# A nanobody against Brenneria glucosamine kinase

The starting design is a nanobody (VHH) that rests on helices and loops of glucosamine kinase from an unclassified Brenneria, using all three CDR loops and part of its framework. All structures and binding effects here are computed rather than measured, and may be mistaken.

Target sequence: MKCVLKDMPIDADQPFDEARESGLCQQLWPGQSRFMIVTGGFTRVLYWHDGKLACRGGECFPIGNPASLSRLGLWAIQEMLQAVENIMPLSPLSESLFAHFNNSIEQVIDWSKQARPEDYTRQAKRLLARPYDVLSMQLLRRCAGELNELLSHPPVSRPDTVWLSGELAAACFPYLDPGGRAP

Starting nanobody: QVQLVESGGGLVQAGGSLRLSCAASGRTFSELSMGWFRQAPGKERDIVAAINAEDGYTYYADSVKGRFTISRDNAKNTVYLQMNSLKPEDTAVYYCNAPPTSTTISGPEGSWGQGTQVTVSS

Structure prediction before any mutation:
């Protein structure tokens, strides 16, 4: 199955909206099938087939919502804190994250008690601005692993192509399995 | 839309030097984070060196630190990889990459070049 990066008019920083997203699919691909992963704060797998839209994923952060900006942001905060606690050098991304909390572990902890998935998504956006930071690359490889897992469960029709959408998908693309990337 | 063309590969003796170039066409070169990757036969493609557009941060894989230097020339829309003290283990096809910087994505990937072969003889 071949992965293709596509621009999709679906905002994956918002929860799934069946009526809106099904209507878009009918407008864009009447009488066609599309297997898609739209990445963002609420990453979801979409299968448009026979005029119906099936959806999975994008719920239950932090236990669920794999391959998402919210999960990536959570990982970034976790790795930054571990580096601070172990007195390790911080990458520029980790320095920026910690500085946002006034270089205070207590402020990170206090913030985390109220933090919503959107708050973690905002931290992940800082990671995406630094795609080749050592921490960014580490976590984007981990995220690509979750994308590979989502891709391992195709629809029964076994489509030849999956469309990947969103800046997270683009950032993970170098780390996806070589057989799944476009030439 | 960005197109990347690598050049500067070739055959060189161990201990020698090569300079790879990655010329970019497009209006947004200064906004692009750029990376050099390599792939040896039977191995996965691995990052070698990179430079982030946001802050100019440079990254080097442990195997090349102190020997390789990445740089960019925005006036020429080009990223360079200066490779010194080359070893037979550095033999690979070298690729440059510029992932998209916008929230809008079109096409099958970020931008990759065609690759340039570097062969280091012992």
């Amino acid at each position: 199955m071949k992965c293709v990066l596509k621009d999709m008019p679906i905002d994956a920083d918002q929860p799934f909206d069946e009526a809106r997203e099904s209507g878009l699919c009918q407008q864009l691909w009447p009488g066609q099938s599309r297997f898609m992963i739209v990445t963002g704060g609420f990453t979801r797998v979409l299968y448009w087939h026979d005029g119906k839209l099936a959806c999975r994923g994008g719920e239950c952060f932090p236990i669920g919502n794999p391959a998402s900006l919210s999960r990536l942001g959570l990982w970034a905060i976790q790795e930054m804190l571990q580096a601070v606690e172990n007195i390790m050098p911080l990458s520029p991304l980790s320095e920026s994250l910690f500085a946002h909390f006034n270089n205070s572990i207590e402020q990170v902890i206090d913030w985390s008690k109220q933090a919503r998935p959107e708050d973690y998504t905002r931290q992940a956006k800082r990671l995406l601005a630094r795609p080749y930071d050592v921490l960014s690359m580490q976590l984007l490889r981990r995220c690509a692993g979750e994308l590979n897992e989502l891709l391992s469960h195709p629809p029964v029709s076994r489509p030849d192509t999956v469309w990947l959408s969103g800046e997270l998908a683009a950032a993970c693309f170098p780390y996806l399995d070589p057989g799944g990337r476009a030439p | 839309q960005v197109q990347l063309v690598e050049s500067g590969g070739g055959l060189v003796q161990a201990g020698g030097s090569l300079r790879l170039s990655c010329a970019a066409s497009g209006r947004t070169f200064s906004e692009l984070s750029m990376g050099w990757f390599r792939q040896a036969p039977g191995k996965e493609r691995d990052i070698v060196a990179a430079i982030n557009a946001e802050d100019g941060y440079t990254y080097y894989a442990d195997s090349v630190k102190g020997r390789f230097t990445i740089s960019r020339d925005n006036a020429k829309n080009t990223v360079y990889l200066q490779m010194n003290s080359l070893k037979p283990e550095d033999t690979a096809v070298y690729y440059c990459n510029a992932p998209p910087t916008s929230t809008t994505i079109s096409g099958p990937e970020g931008s990759w070049g065609q690759g340039t072969q570097v062969t280091v003889s012992s």

Residues are numbered sequentially along each chain, not by an antibody scheme. Binder residues S33, F37, I47, A50, N52, N97 and P99 surround the target's Y132. In CDR2, E54 and D55 meet target R130, while CDR3 reaches target L5, D7 and A170. Each candidate mutates the working design, the best so far, and is compared with it.

## Beside target Y132

G35N+N97V is predicted to be very harmful. G35 in CDR1 originally grazes target Y132, and N97 in CDR3 hydrogen-bonds to it. The candidate has no reliable placement on the target. Asparagine may crowd a space that glycine leaves open, and valine's side chain cannot hydrogen-bond, but these effects are not separated.

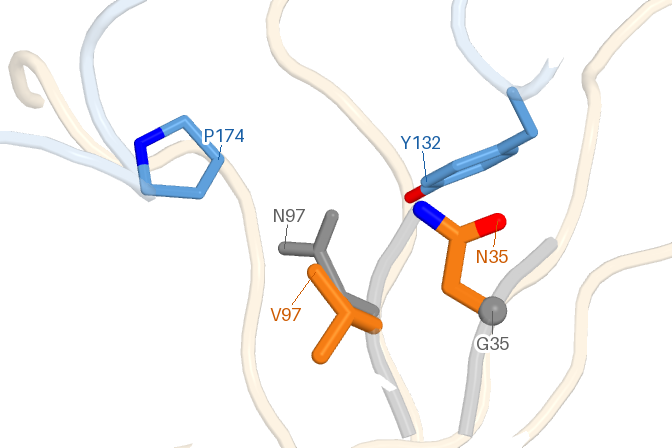
G35N+N97V laid onto the earlier pose, with old side chains in gray, new ones in orange and target Y132 and P174 in blue. The close-ups each come from a single predicted structure, whose polar contacts are dashed; some don't hold up in repeat predictions, and the text doesn't count them.

## CDR3 and the target's N-terminal segment

T104L+S106L is predicted to be harmless but no improvement, so the starting design stays. Binder position 104 loses its contact with target D7, and 106 still only brushes target L5. Neither leucine appears to find a hydrophobic surface to bury itself against.

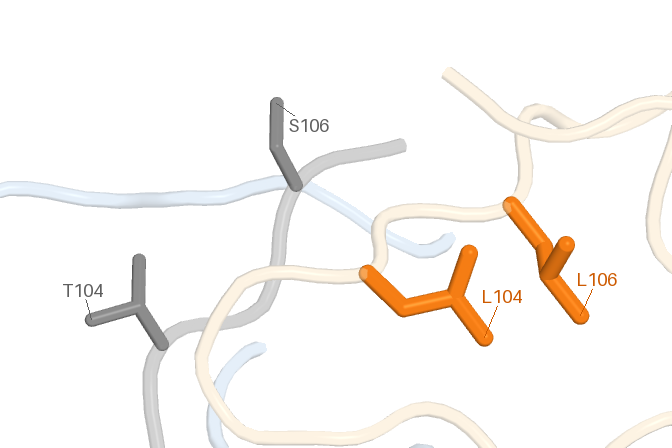
T104L+S106L, with the old binder laid onto the new pose and no target residue near enough to draw.

With T104D+G107K, the prediction is harmless, and the working design is unchanged. The binder gives up its contact with target D7 and the backbone hydrogen bond from G107 to target L5. Binder P108 now settles against L5, which may compensate.

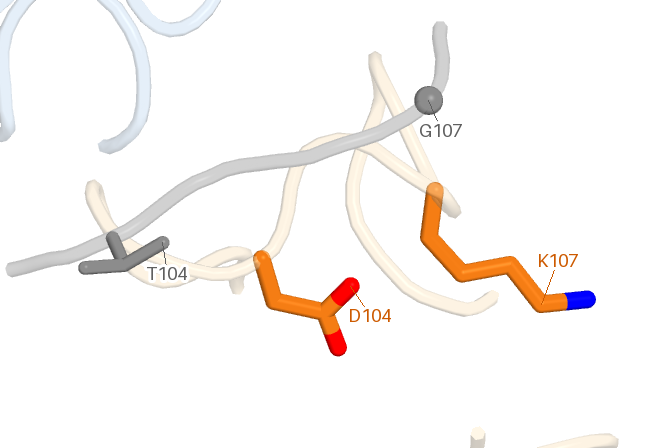
T104D+G107K, with the old binder laid onto the new pose and no target residue in drawing range.

N97S+S106H is also expected to be harmless, without a gain worth keeping. The shorter serine loses the hydrogen bond to target Y132, and histidine merely skims target D7. That hydrogen bond therefore seems dispensable, which shifts suspicion in the first candidate toward G35N.

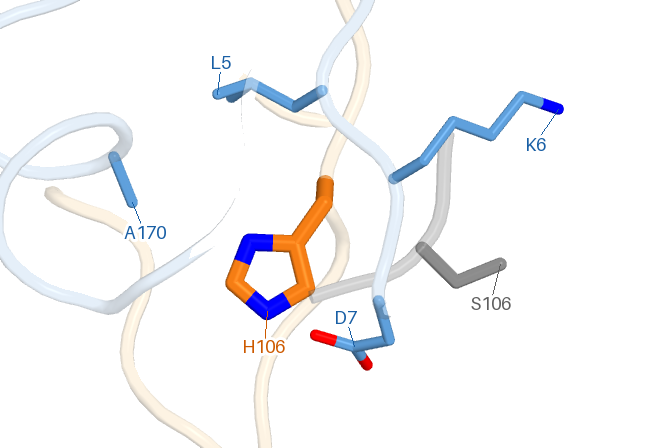
S106H beside target L5, K6, D7 and A170.

## CDR1 and CDR2 along the target's R130–Y132 loop

S33L+I51Y+S106I comes out as strongly harmful in the prediction. The small S33 in CDR1 originally fits against target P131 and Y132, whereas binder I51 and S106 make only glancing contacts. No dependable complex emerges. Crowding at 33 is plausible, though the bulky tyrosine could also disturb CDR2.

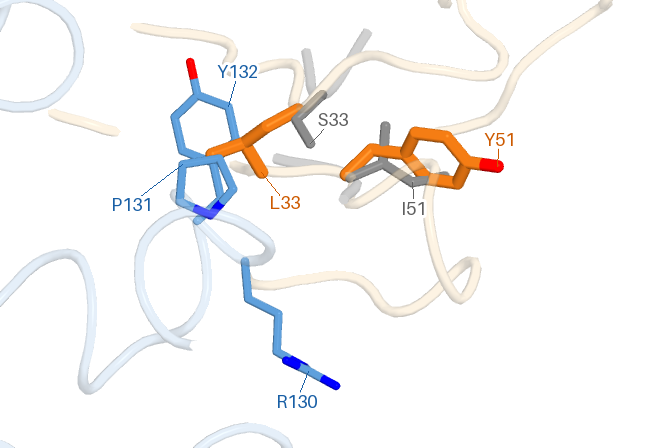
S33L+I51Y laid onto the earlier pose, with target R130, P131 and Y132.

S33T+G107K is predicted to be very harmful. The binder's position becomes uncertain, leaving no new contacts to read. Because G107K is tolerated alongside T104D, S33T is the likelier cause: even one added methyl group may be too much against target P131 and Y132.

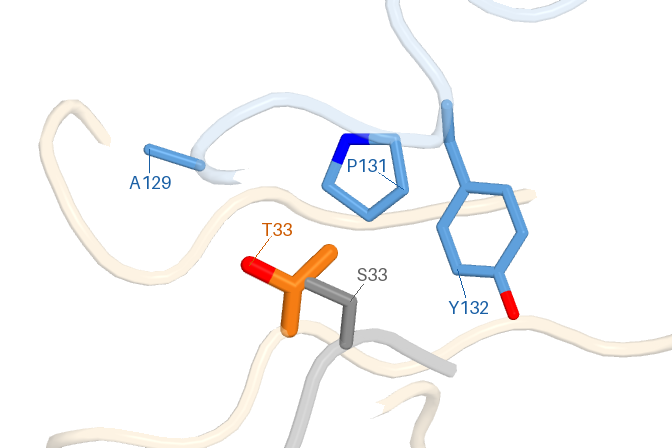
S33T next to target A129, P131 and Y132.

For S33R+T103H, the computed effect is severely harmful. Binder T103 in CDR3 has only a faint contact with target E167 to lose, while arginine replaces the snug S33 with a long, charged side chain. The complex cannot be modelled reliably, again consistent with little room at 33.

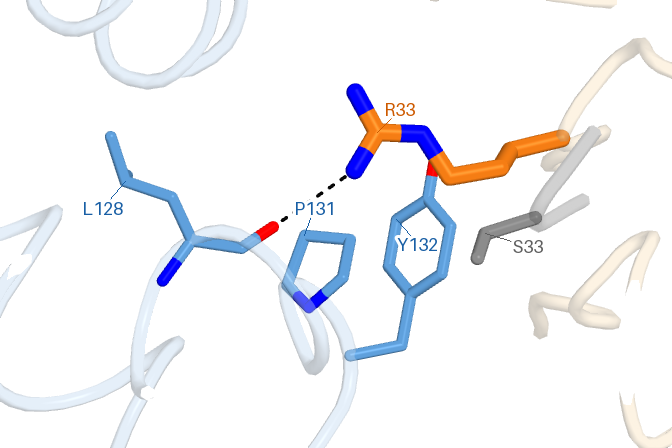
S33R with target L128, P131 and Y132.

I51L+D55L+G107L is expected to be very harmful. Leucine cannot reproduce the salt bridge from binder D55 to target R130, and it restricts the backbone at 107, which originally bonds to target L5. Binder I51 lies at the fringe of target Y132. Losing the charge pair is a reasonable explanation, but with three mutations and no trustworthy pose it remains an inference.

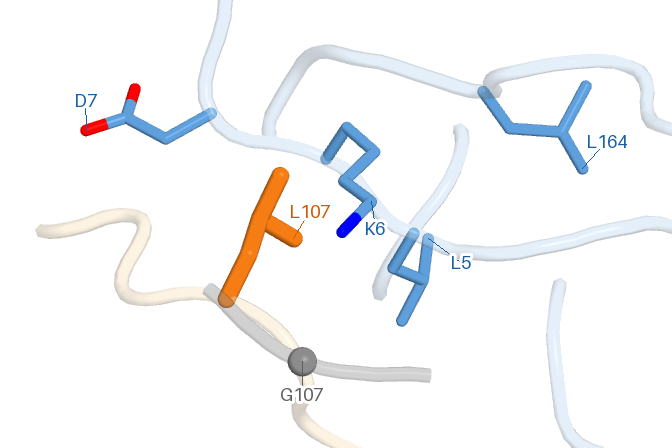
G107L near target L5, K6, D7 and L164.

## Around target Y132 and L5

A50G+P108L is predicted to be very helpful and becomes the working design. A50 in CDR2 presses against target Y132, whereas glycine only grazes it. P108 in CDR3 lightly touches target C3, V4, L5, F173 and A182, and leucine retains just a slight contact with L5. These contacts do not explain the gain. Removing a methyl group might let Y132 settle, or replacing proline might relax CDR3.

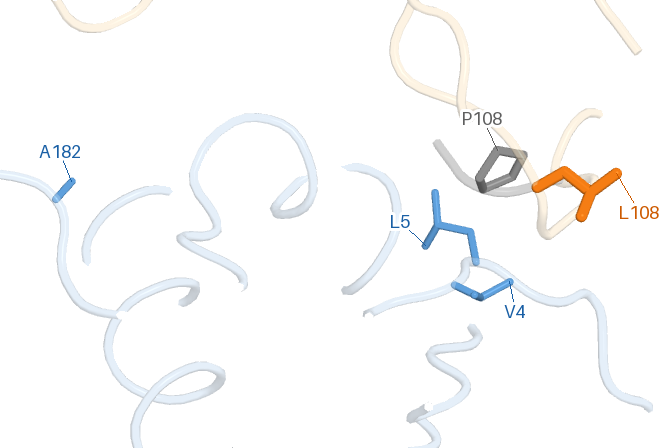
P108L beside target V4, L5 and A182.

Adding G35Y+E54I is modelled as strongly harmful. Binder G35 lies at the edge of target Y132, and E54 rests against target A129 and R130; after mutation, no convincing pose remains. Tyrosine may take space that Y132 needs, while isoleucine removes a negative charge beside the arginine.

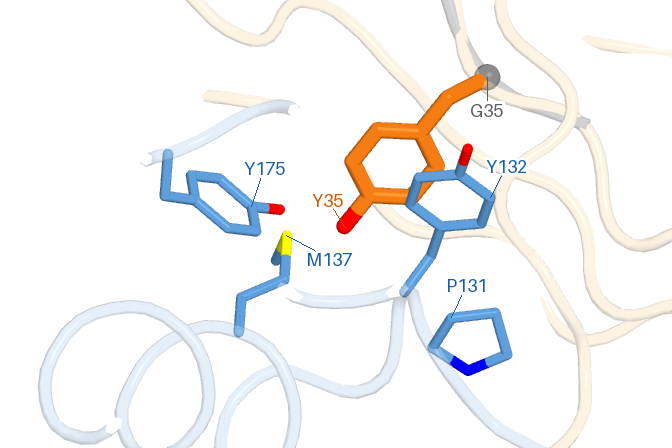
G35Y laid onto the earlier pose, with target P131, Y132, M137 and Y175.

## CDR3 and the target's E167–P174 surface

N97F+T101V is predicted to be helpful, and both mutations are carried forward. Binder position 97 keeps the backbone hydrogen bond it now makes to target Y132, and the new ring adds contacts with target L5, A170, F173 and P174. This nonpolar patch plausibly suits phenylalanine better than asparagine. The credit may be shared, however: V101 brushes target L128 and E167 where threonine has no lasting contact, and framework D46 gains a salt bridge with target R141.

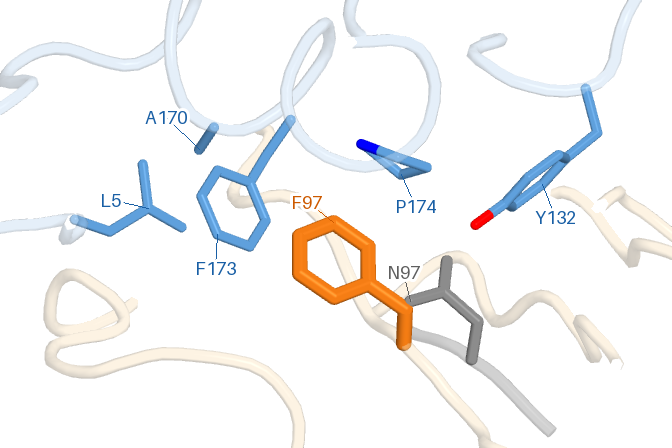
N97F among target L5, Y132, A170, F173 and P174.

The prediction for Y59M+F97Q is very harmful. Methionine in CDR2 preserves tyrosine's contacts with target Y132 and M137. Glutamine hydrogen-bonds to target Y132 but loses the ring's hydrophobic contacts, and a new contact between binder E44 and target P178 does not rescue the candidate. Uncovering the nonpolar patch probably matters, although Y59M may contribute.

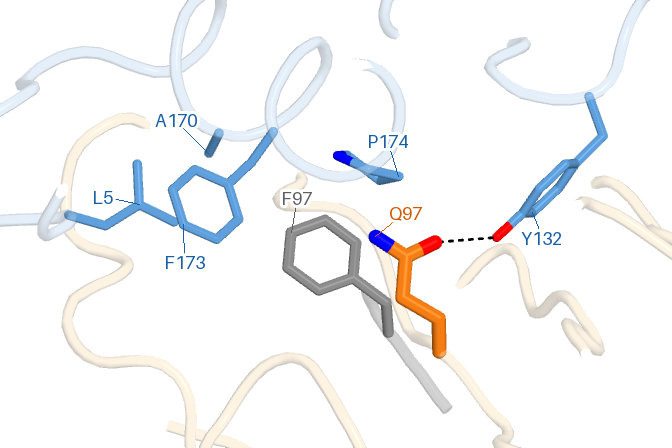
F97Q among target L5, Y132, A170, F173 and P174.

G35L+S102L is expected to be severely harmful. In the working design, G35 makes a backbone hydrogen bond to target Y132, while S102 in CDR3 only skims target E167. The candidate cannot be placed with confidence. Asparagine, tyrosine and leucine at 35 all accompany this result, suggesting there is no room for them, though none is tested alone.

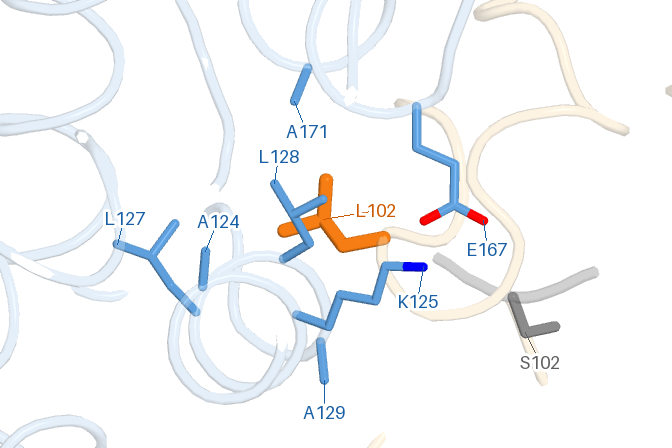
S102L laid onto the earlier pose, with target A124, K125, L127, L128, A129, E167 and A171.

## The ends of CDR3

E31L+M34I+G110L is predicted to be helpful, and all three join the working design. In CDR1, position 31 stays without steady target contact and 34 still just grazes target Y132. In CDR3, position 110 trades a backbone hydrogen bond with target L5 for packing against that residue. Hydrophobic burial between the two leucines could explain the gain, but the CDR1 mutations might act through loop shape.

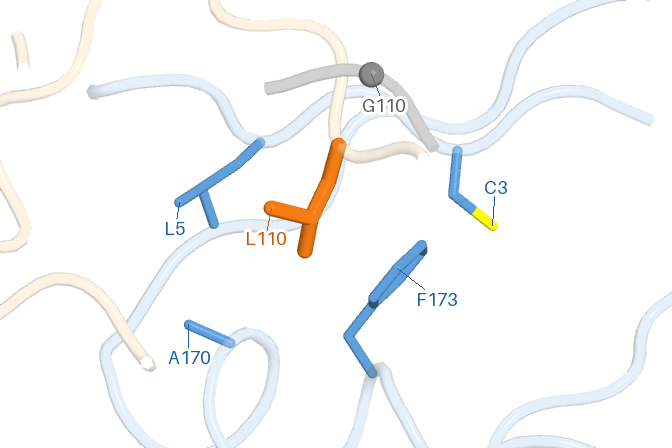
G110L, with the old binder laid onto the new pose, near target C3, L5, A170 and F173.

G50A+F97N+E109L is computed to be harmful and is not kept. Alanine restores closer contact with target Y132. Asparagine adds a hydrogen bond to Y132 but abandons target F173 and P174, and position 109 exchanges contact with target V4 for a light touch on L5. The result fits a preference for nonpolar coverage over an extra hydrogen bond, without isolating it.

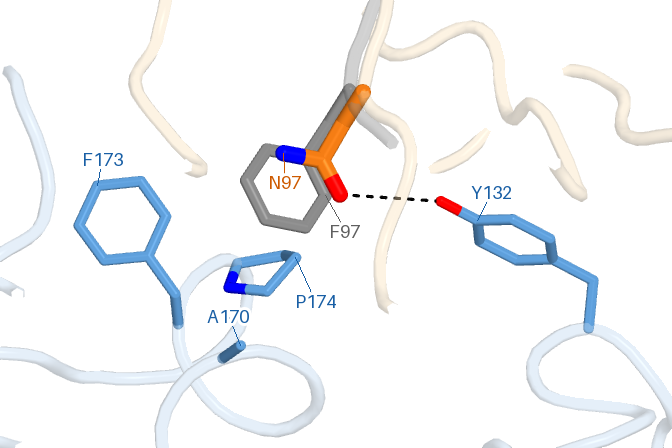
F97N beside target Y132, A170, F173 and P174.

## The whole interface

The best design carries E31L+M34I+A50G+N97F+T101V+P108L+G110L, a combination predicted to be very helpful relative to the start.

Final nanobody: QVQLVESGGGLVQAGGSLRLSCAASGRTFSLLSIGWFRQAPGKERDIVAGINAEDGYTYYADSVKGRFTISRDNAKNTVYLQMNSLKPEDTAVYYCFAPPVSTTISGLELSWGQGTQVTVSS

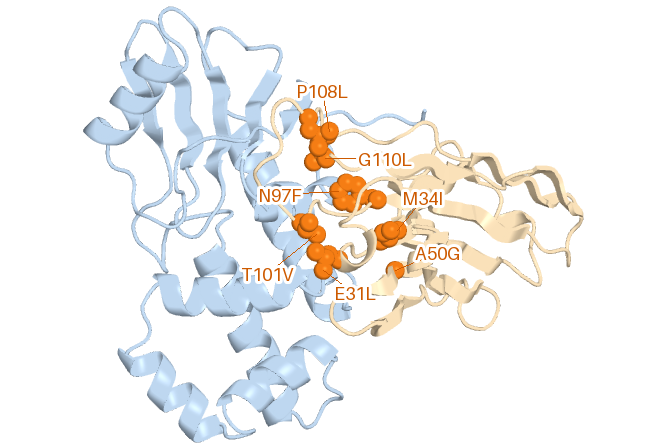
The final complex, with the target in pale blue, the binder in pale orange and side chains that differ from the start as orange spheres.

The predictions favor a binder that encloses target Y132 without crowding it. Small residues sit at binder positions 33, 35 and 50, hydrophobic F37, I47 and P99 lie against the tyrosine, and N52 hydrogen-bonds to its backbone. Around this center, the binder's acidic D55 and D46 pair with target R130 and R141.

They also favor nonpolar coverage nearby, with aromatic binder residues F97 and W112 over target F173 and P174, and L110 against target L5. Binder positions 104, 106 and 107 tolerate some substitutions without predicted benefit. The changes to avoid appear to be enlarging 33 or 35, removing the acidic side chains beside target R130, and replacing F97 with a polar residue. Because every candidate combines mutations, each single-position preference remains an inference.